# A minibinder against the UV protection and mutation protein of Alishewanella sp. WH16-1

The binder covers a surface of the UV protection and mutation protein formed by several strands and their adjoining loops. An exposed stretch of backbone runs beside a hydrophobic patch, with charged residues around the rim. All structures and outcomes described here are computed predictions, and none has been measured.

Target sequence: MLLCRLVEVYRMAVFKTQDYIEQTLDLNELCIRHPAATFLVRVGGDSMKDKGILDGDVLVVDRSETAVHGSVIVASLNREFTVKELCLKPIKQLLPHNKAYKPILLTERDEFEVFGVVVSVVRRMTR

Starting binder: QKIENSVSLDKDNGTASLRQRNENGPYGDYYQELIFPIDNVEDYLGKPAEEIWDLLLEKFKSLQ

Predicted complex (target, then binder):
């Protein structure tokens, strides 16, 4: 006797059926170590292209990870969202990974808030 | 330089999106779209977009 039971998501708008839960490869388990602290960021532009972050990519960002020197972060700088490498030495700055753009020096006058550390990049190849 | 904030709510998936597009700045044209789960999508409907943005950004910052 095969047991097959619908573990209802309660979104059964069209029909009700018995369902089962299988263990499958779960992209969230591969990319996410701290689910409650993780969010997604879709990005556009090219300031981080030499770090492999391209226009249209989805970043997996973990706010429980401590941002350290060399971390790629998602942040707000003076109410502007940004994705850059955090550089703490010799001076505090945000580094792009594209030679067309200059570092951003961080001063005490800046309103700077780190949203989280980029831990993975996900790219759809068929769009 | 121009900055455009957009907010969207996906009732079916229970998610919010905060999108900021930057134009004509030192880093060219770019955007970030923060995507995160929210409860009670219906509670935000009918409010001005700027108010929804502020509420959702505050909610986003409170996630652990």
């Amino acid at each position: 006797m095969l047991l097959c039971r619908l573990v209802e998501v309660y979104r059964m708008a069209v029909f009700k059926t018995q369902d089962y839960i299988e263990q499958t490869l779960d992209l969230n388990e591969l990319c996410i170590r701290h689910p409650a602290a993780t969010f997604l960021v879709r990005v556009g532009g090219d300031s981080m292209k030499d770090k492999g972050i391209l226009d249209g990519d989805v970043l997996v960002v973990d706010r429980s990870e401590t941002a350290v020197h060399g971390s790629v972060i998602v942040a707000s700088l003076n109410r502007e969202f940004t994705v850059k490498e955090l550089c703490l030495k010799p001076i505090k700055q945000l580094l792009p990974h594209n030679k067309a753009y200059k570092p951003i020096l961080l001063t005490e006058r800046d309103e700077f808030e780190v949203f989280g550390v980029v831990v993975s990049v996900v790219r759809r190849m068929t769009r | 330089q121009k900055i455009e904030n957009s907010v969207s709510l996906d009732k079916d998936n229970g998610t919010a999106s905060l999108r900021q597009r930057n134009e004509n700045g030192p880093y060219g044209d770019y955007y970030q779209e923060l995507i995160f789960p929210i409860d009670n999508v219906e509670d935000y409907l009918g409010k001005p977009a700027e108010e929804i943005w502020d509420l959702l950004l505050e909610k986003f910052k409170s996630l652990q």

The 64-residue binder pairs its third strand with target residues Leu40 to Gly44, while its helix lies against the target's Phe39, Phe81 and Phe115. Every mutation is in the binder, and each mutant is compared with the working design, the best so far.

## The paired strand and its surroundings

The mutant p.Glu33Phe ranks far lower. Binder Glu33 makes a backbone hydrogen bond with target Arg42, whereas the mutant has no reliably predicted binding position. Phenylalanine could make the same bond, so the side chain presumably matters, perhaps because an acid suits the neighbouring arginine.

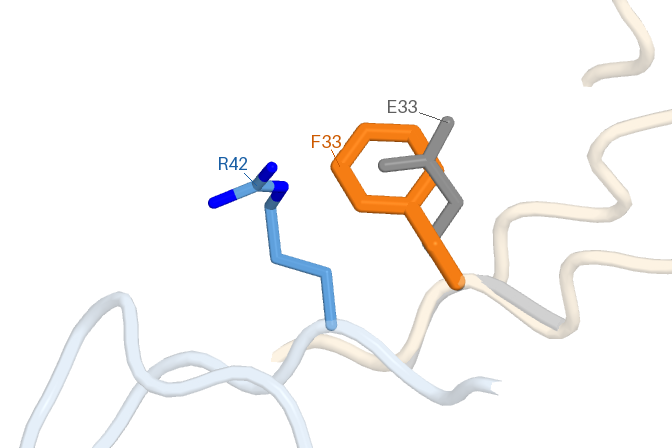
The p.Glu33Phe mutant overlaid on the earlier pose near target Arg42, with the old side chain gray, the new one orange and target residues blue. Here and below, any dashes link polar atoms that lie close in one sampled model; the discussion ignores those that don't recur across predictions.

With p.Ile3Thr, the rank is essentially unchanged. Binder residue 3 leaves target Glu80, instead resting against target Leu2 and pairing its backbone with target Leu3. The exchange appears neutral.

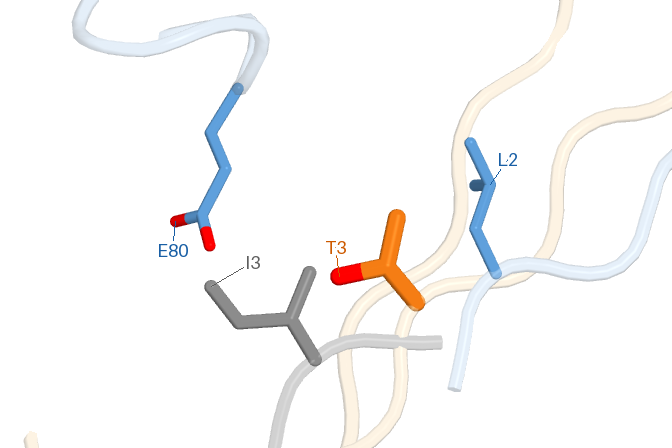
The p.Ile3Thr mutation with target Leu2 and Glu80.

The mutant p.Tyr30Phe ranks much lower. Removing the hydroxyl ends a glancing contact with target Glu80, and binder Tyr27 loses its hold on target Lys84, Tyr101 and Lys102. The loop seems sensitive to this position, although the contacts do not account for so large a fall.

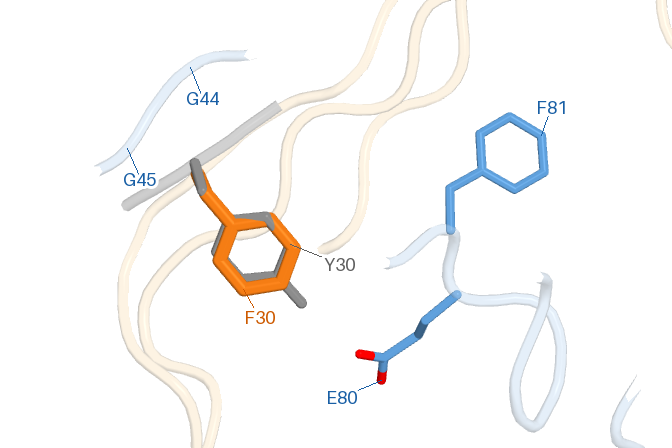
The p.Tyr30Phe mutation beside target Gly44, Gly45, Glu80 and Phe81.

## Around target Phe81

Combining p.Gln20Asp + p.Phe60Ser lowers the rank sharply. Binder Gln20 hydrogen-bonds to the backbone of target Arg79 and Phe81, and binder Phe60 lies against target Phe39, Arg63 and Phe115. The mutant cannot be placed with confidence. Aspartate brings negative charge near target Glu80 and serine removes an aromatic ring, so either could be responsible.

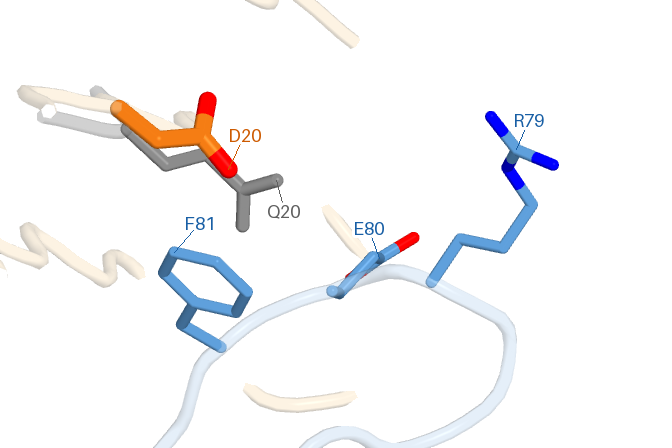
The p.Gln20Asp mutation overlaid on the earlier pose, with target Arg79, Glu80 and Phe81.

The pair p.Leu18Ile + p.Ile35Trp ranks about level. Binder Ile18 meets target Phe81 more fully than leucine does, and binder Trp35 keeps the backbone bond to target Leu40 while adding packing against it. The binder shifts, and the added hydrophobic contact brings no net predicted benefit.

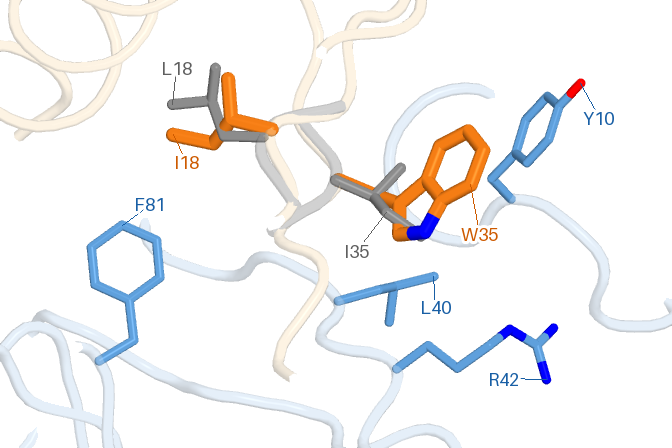
The p.Leu18Ile + p.Ile35Trp mutations with target Tyr10, Leu40, Arg42 and Phe81.

For p.Gln20Tyr + p.Glu33Ser, the rank is far lower. No dependable arrangement emerges to replace the bonds from binder Gln20 to target Arg79 and Phe81, or from binder Glu33 to target Arg42. Losing the acid at position 33 again accompanies a steep fall, but the bulky tyrosine could equally contribute.

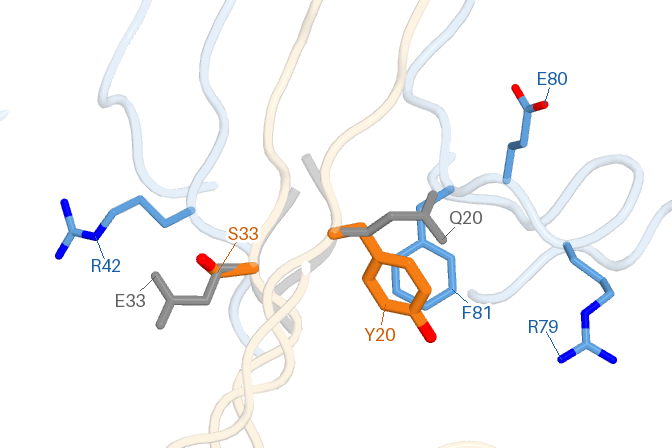
The p.Gln20Tyr + p.Glu33Ser mutant overlaid on the earlier pose, with target Arg42, Arg79, Glu80 and Phe81.

The mutant p.Leu18Met ranks much the same. Both side chains only graze target Phe81, suggesting that this peripheral position accepts different hydrophobic shapes.

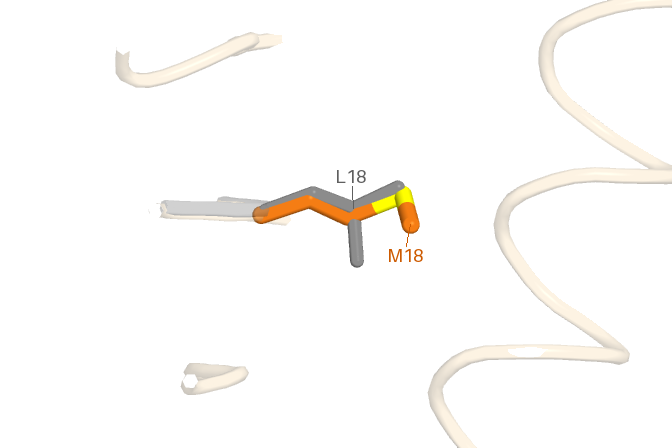
The p.Leu18Met mutation, with no target residue close enough to draw.

## The helix and the target's Phe115 and Glu113

Together, p.Ile3Leu + p.Phe60Trp rank lower. Binder Leu3 still touches target Glu80. Binder Trp60 keeps the packing on target Phe39, Arg63 and Phe115, but its backbone bond to Arg63 gives way to one from binder Lys61. The larger ring may fit less well, though the mutations are not tested separately.

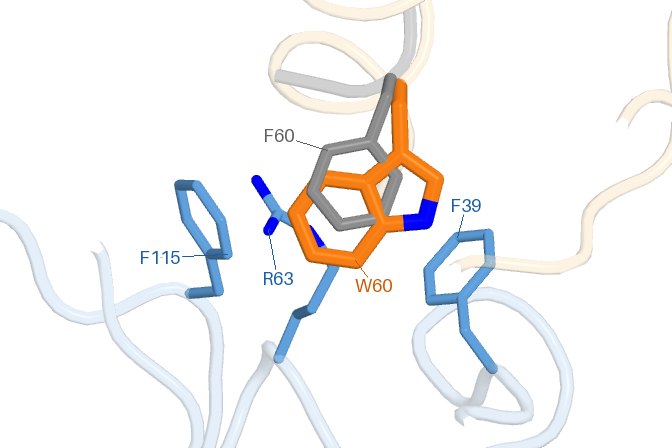
The p.Phe60Trp mutation among target Phe39, Arg63 and Phe115.

The pair p.Asn24Asp + p.Lys61Arg ranks higher and becomes the working design. Binder residue 24 has no lasting target contact in either form, and binder Arg61 retains lysine's packing and salt bridge with target Glu113. The contacts neither explain the gain nor assign it to one mutation.

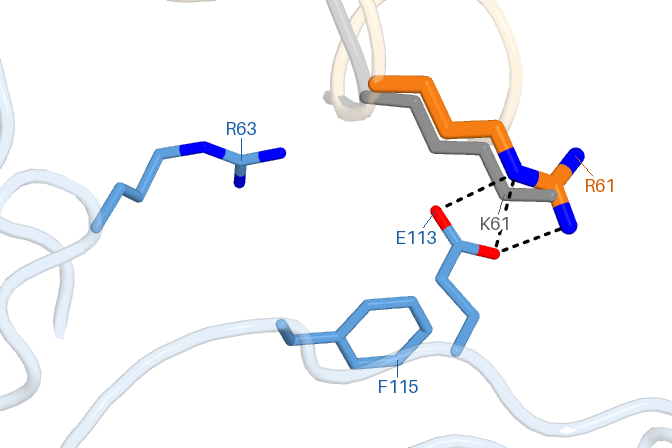
The p.Lys61Arg mutation near target Arg63, Glu113 and Phe115.

Introducing p.Arg61Val leaves the rank about the same. Valine still touches target Glu113 but cannot form the salt bridge, while binder Leu57 gains contact with target Phe81. The bridge therefore looks dispensable, as exposed charge pairs often are. The working design keeps Arg61.

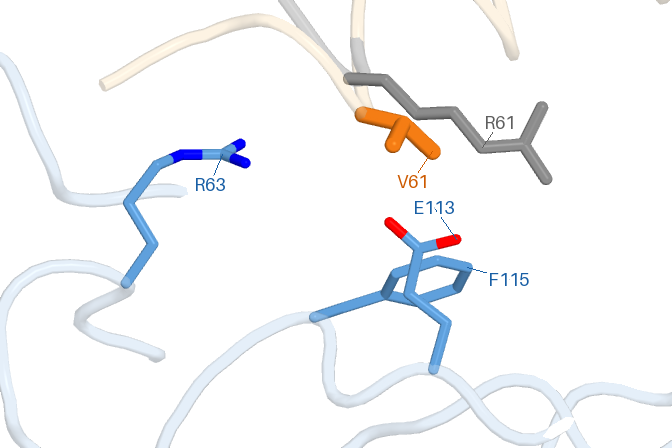
The p.Arg61Val mutation near target Arg63, Glu113 and Phe115.

## The third strand and the loop leading into it

The mutant p.Gln32Trp ranks far lower. Binder Gln32 sits against target Val41, Phe81 and Val83. Tryptophan leaves Val83 and reaches target Val74 and Phe115; the binder shifts, and its Leu34 loses contact with target Val41, Phe81 and Phe115. The large ring appears to crowd its neighbour off the patch.

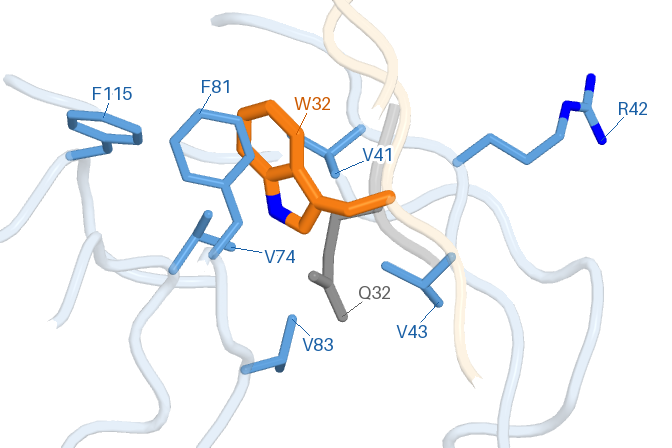
The p.Gln32Trp mutation with target Val41, Val74, Phe81, Val83 and Phe115.

With p.Gln32Ile, the design ranks higher, and the mutation is carried forward. Isoleucine keeps contact with target Phe81 and Val83 and exchanges target Val41 for Thr82, while binder Tyr30 gains a hydrogen bond to the Phe81 backbone. A compact, branched hydrophobic residue plausibly suits both the strand and the patch, without displacing binder Leu34.

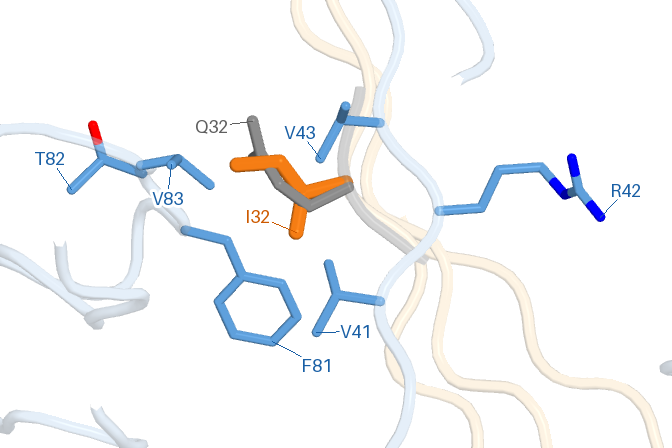
The p.Gln32Ile mutation with target Val41, Phe81, Thr82 and Val83.

The mutant p.Tyr30Pro also ranks higher and becomes the working design. Proline gives up the bond to target Phe81 and settles against target Gly44 and Gly45. As the binder shifts, its Tyr27 moves from target Tyr101 and Lys102 to Leu77 and Glu80, replacing its packing on target Lys84 with a backbone hydrogen bond. Neither the hydroxyl at position 30 nor the old Tyr27 contacts are thus essential. Proline may brace the loop against the glycines in a way phenylalanine cannot.

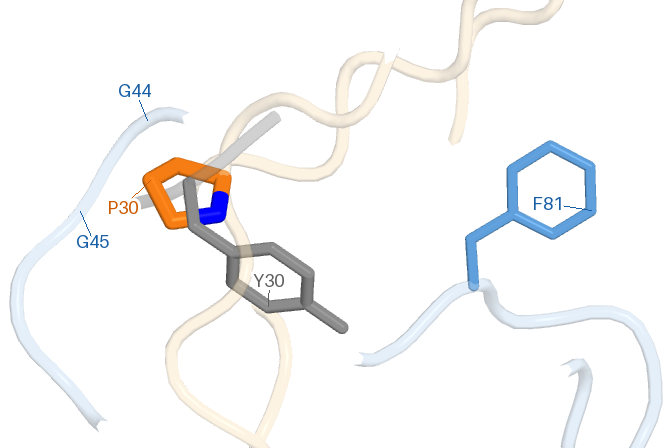
The p.Tyr30Pro mutation beside target Gly44, Gly45 and Phe81.

No appreciable change in rank follows p.Leu34Ile. Binder residue 34 stays on target Phe81 and Phe115, trading target Val41 for Phe39. Either isomer seems to cover the patch adequately, and leucine is retained.

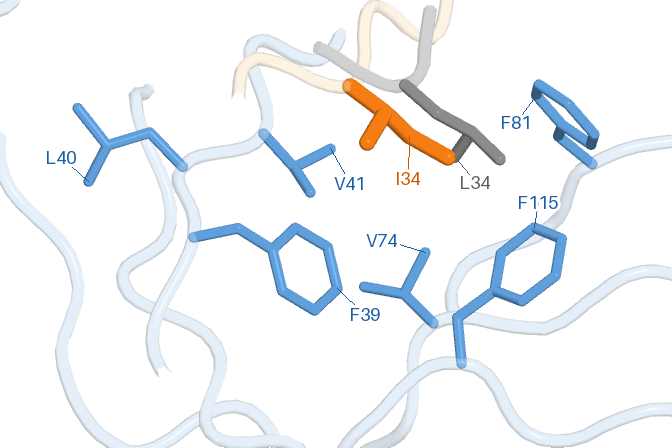
The p.Leu34Ile mutation among target Phe39, Val41, Phe81 and Phe115.

## The borders of the interface

The mutant p.Gln64Arg ranks about equally. At the binder's C-terminus, both residues merely brush target Ala36 and Ala37, which offer the new charge no partner.

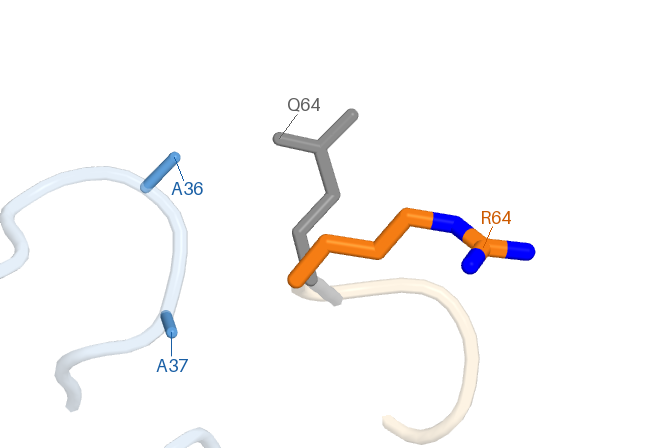
The p.Gln64Arg mutation near target Ala36 and Ala37.

The pair p.Pro30Tyr + p.Tyr31Phe ranks lower. Binder Tyr30 trades proline's packing on the glycines for the bond to target Phe81, and the binder shifts, returning its Tyr27 to target Tyr101. Binder Phe31 keeps its contacts with target Arg42 and Gly44 and adds target Val43. Undoing the proline probably explains the fall, although Phe31 is not tested alone.

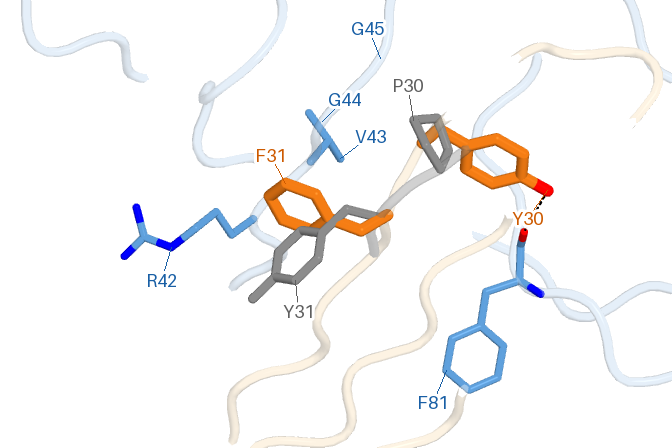
The p.Pro30Tyr + p.Tyr31Phe mutations with target Arg42, Val43, Gly44, Gly45 and Phe81.

With p.Asn5Ile, the design ranks lower. Neither residue consistently touches the target, yet binder Gln20 and Asp29 lose their hydrogen bonds to the backbone of target Arg79 and Val83, respectively. The effect appears indirect, and its route is unclear.

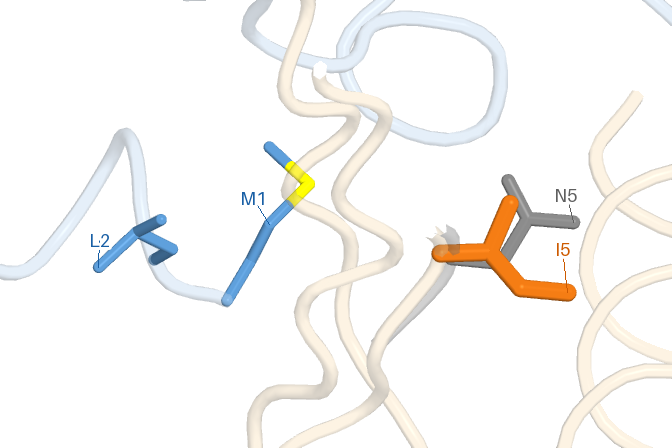
The p.Asn5Ile mutation near target Met1 and Leu2.

## What the target asks of a binder

The best design carries p.Asn24Asp + p.Tyr30Pro + p.Gln32Ile + p.Lys61Arg. It ranks far higher than the starting binder, and its interface is predicted with confidence.

Final binder: QKIENSVSLDKDNGTASLRQRNEDGPYGDPYIELIFPIDNVEDYLGKPAEEIWDLLLEKFRSLQ

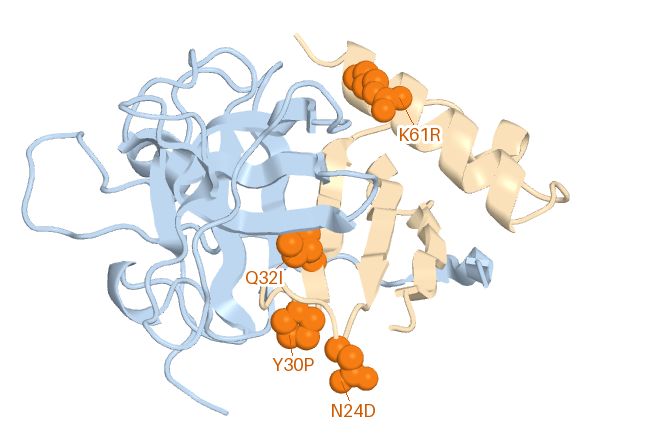
The final complex, with the target pale blue, the binder pale orange and the side chains that differ from the start as orange spheres.

The predictions favor a binder strand whose residues 31, 33 and 35 pair with target Gly44, Arg42 and Leu40, with glutamate kept at position 33. Medium-sized hydrophobic residues suit the patch around target Phe81: isoleucine at binder position 32, and leucine or isoleucine at 34. Proline is preferred at binder position 30, against the target's glycines. Binder Gln20, bonded to the target backbone, and binder Phe60, against target Phe39 and Phe115, are best retained, although both are changed only alongside other mutations. Binder positions 18, 61 and 64 appear more permissive.

The models argue against tryptophan at binder position 32, phenylalanine at 30 or 33, and isoleucine at 5. On this surface, a compact fit that preserves neighbouring contacts is predicted to serve better than added bulk.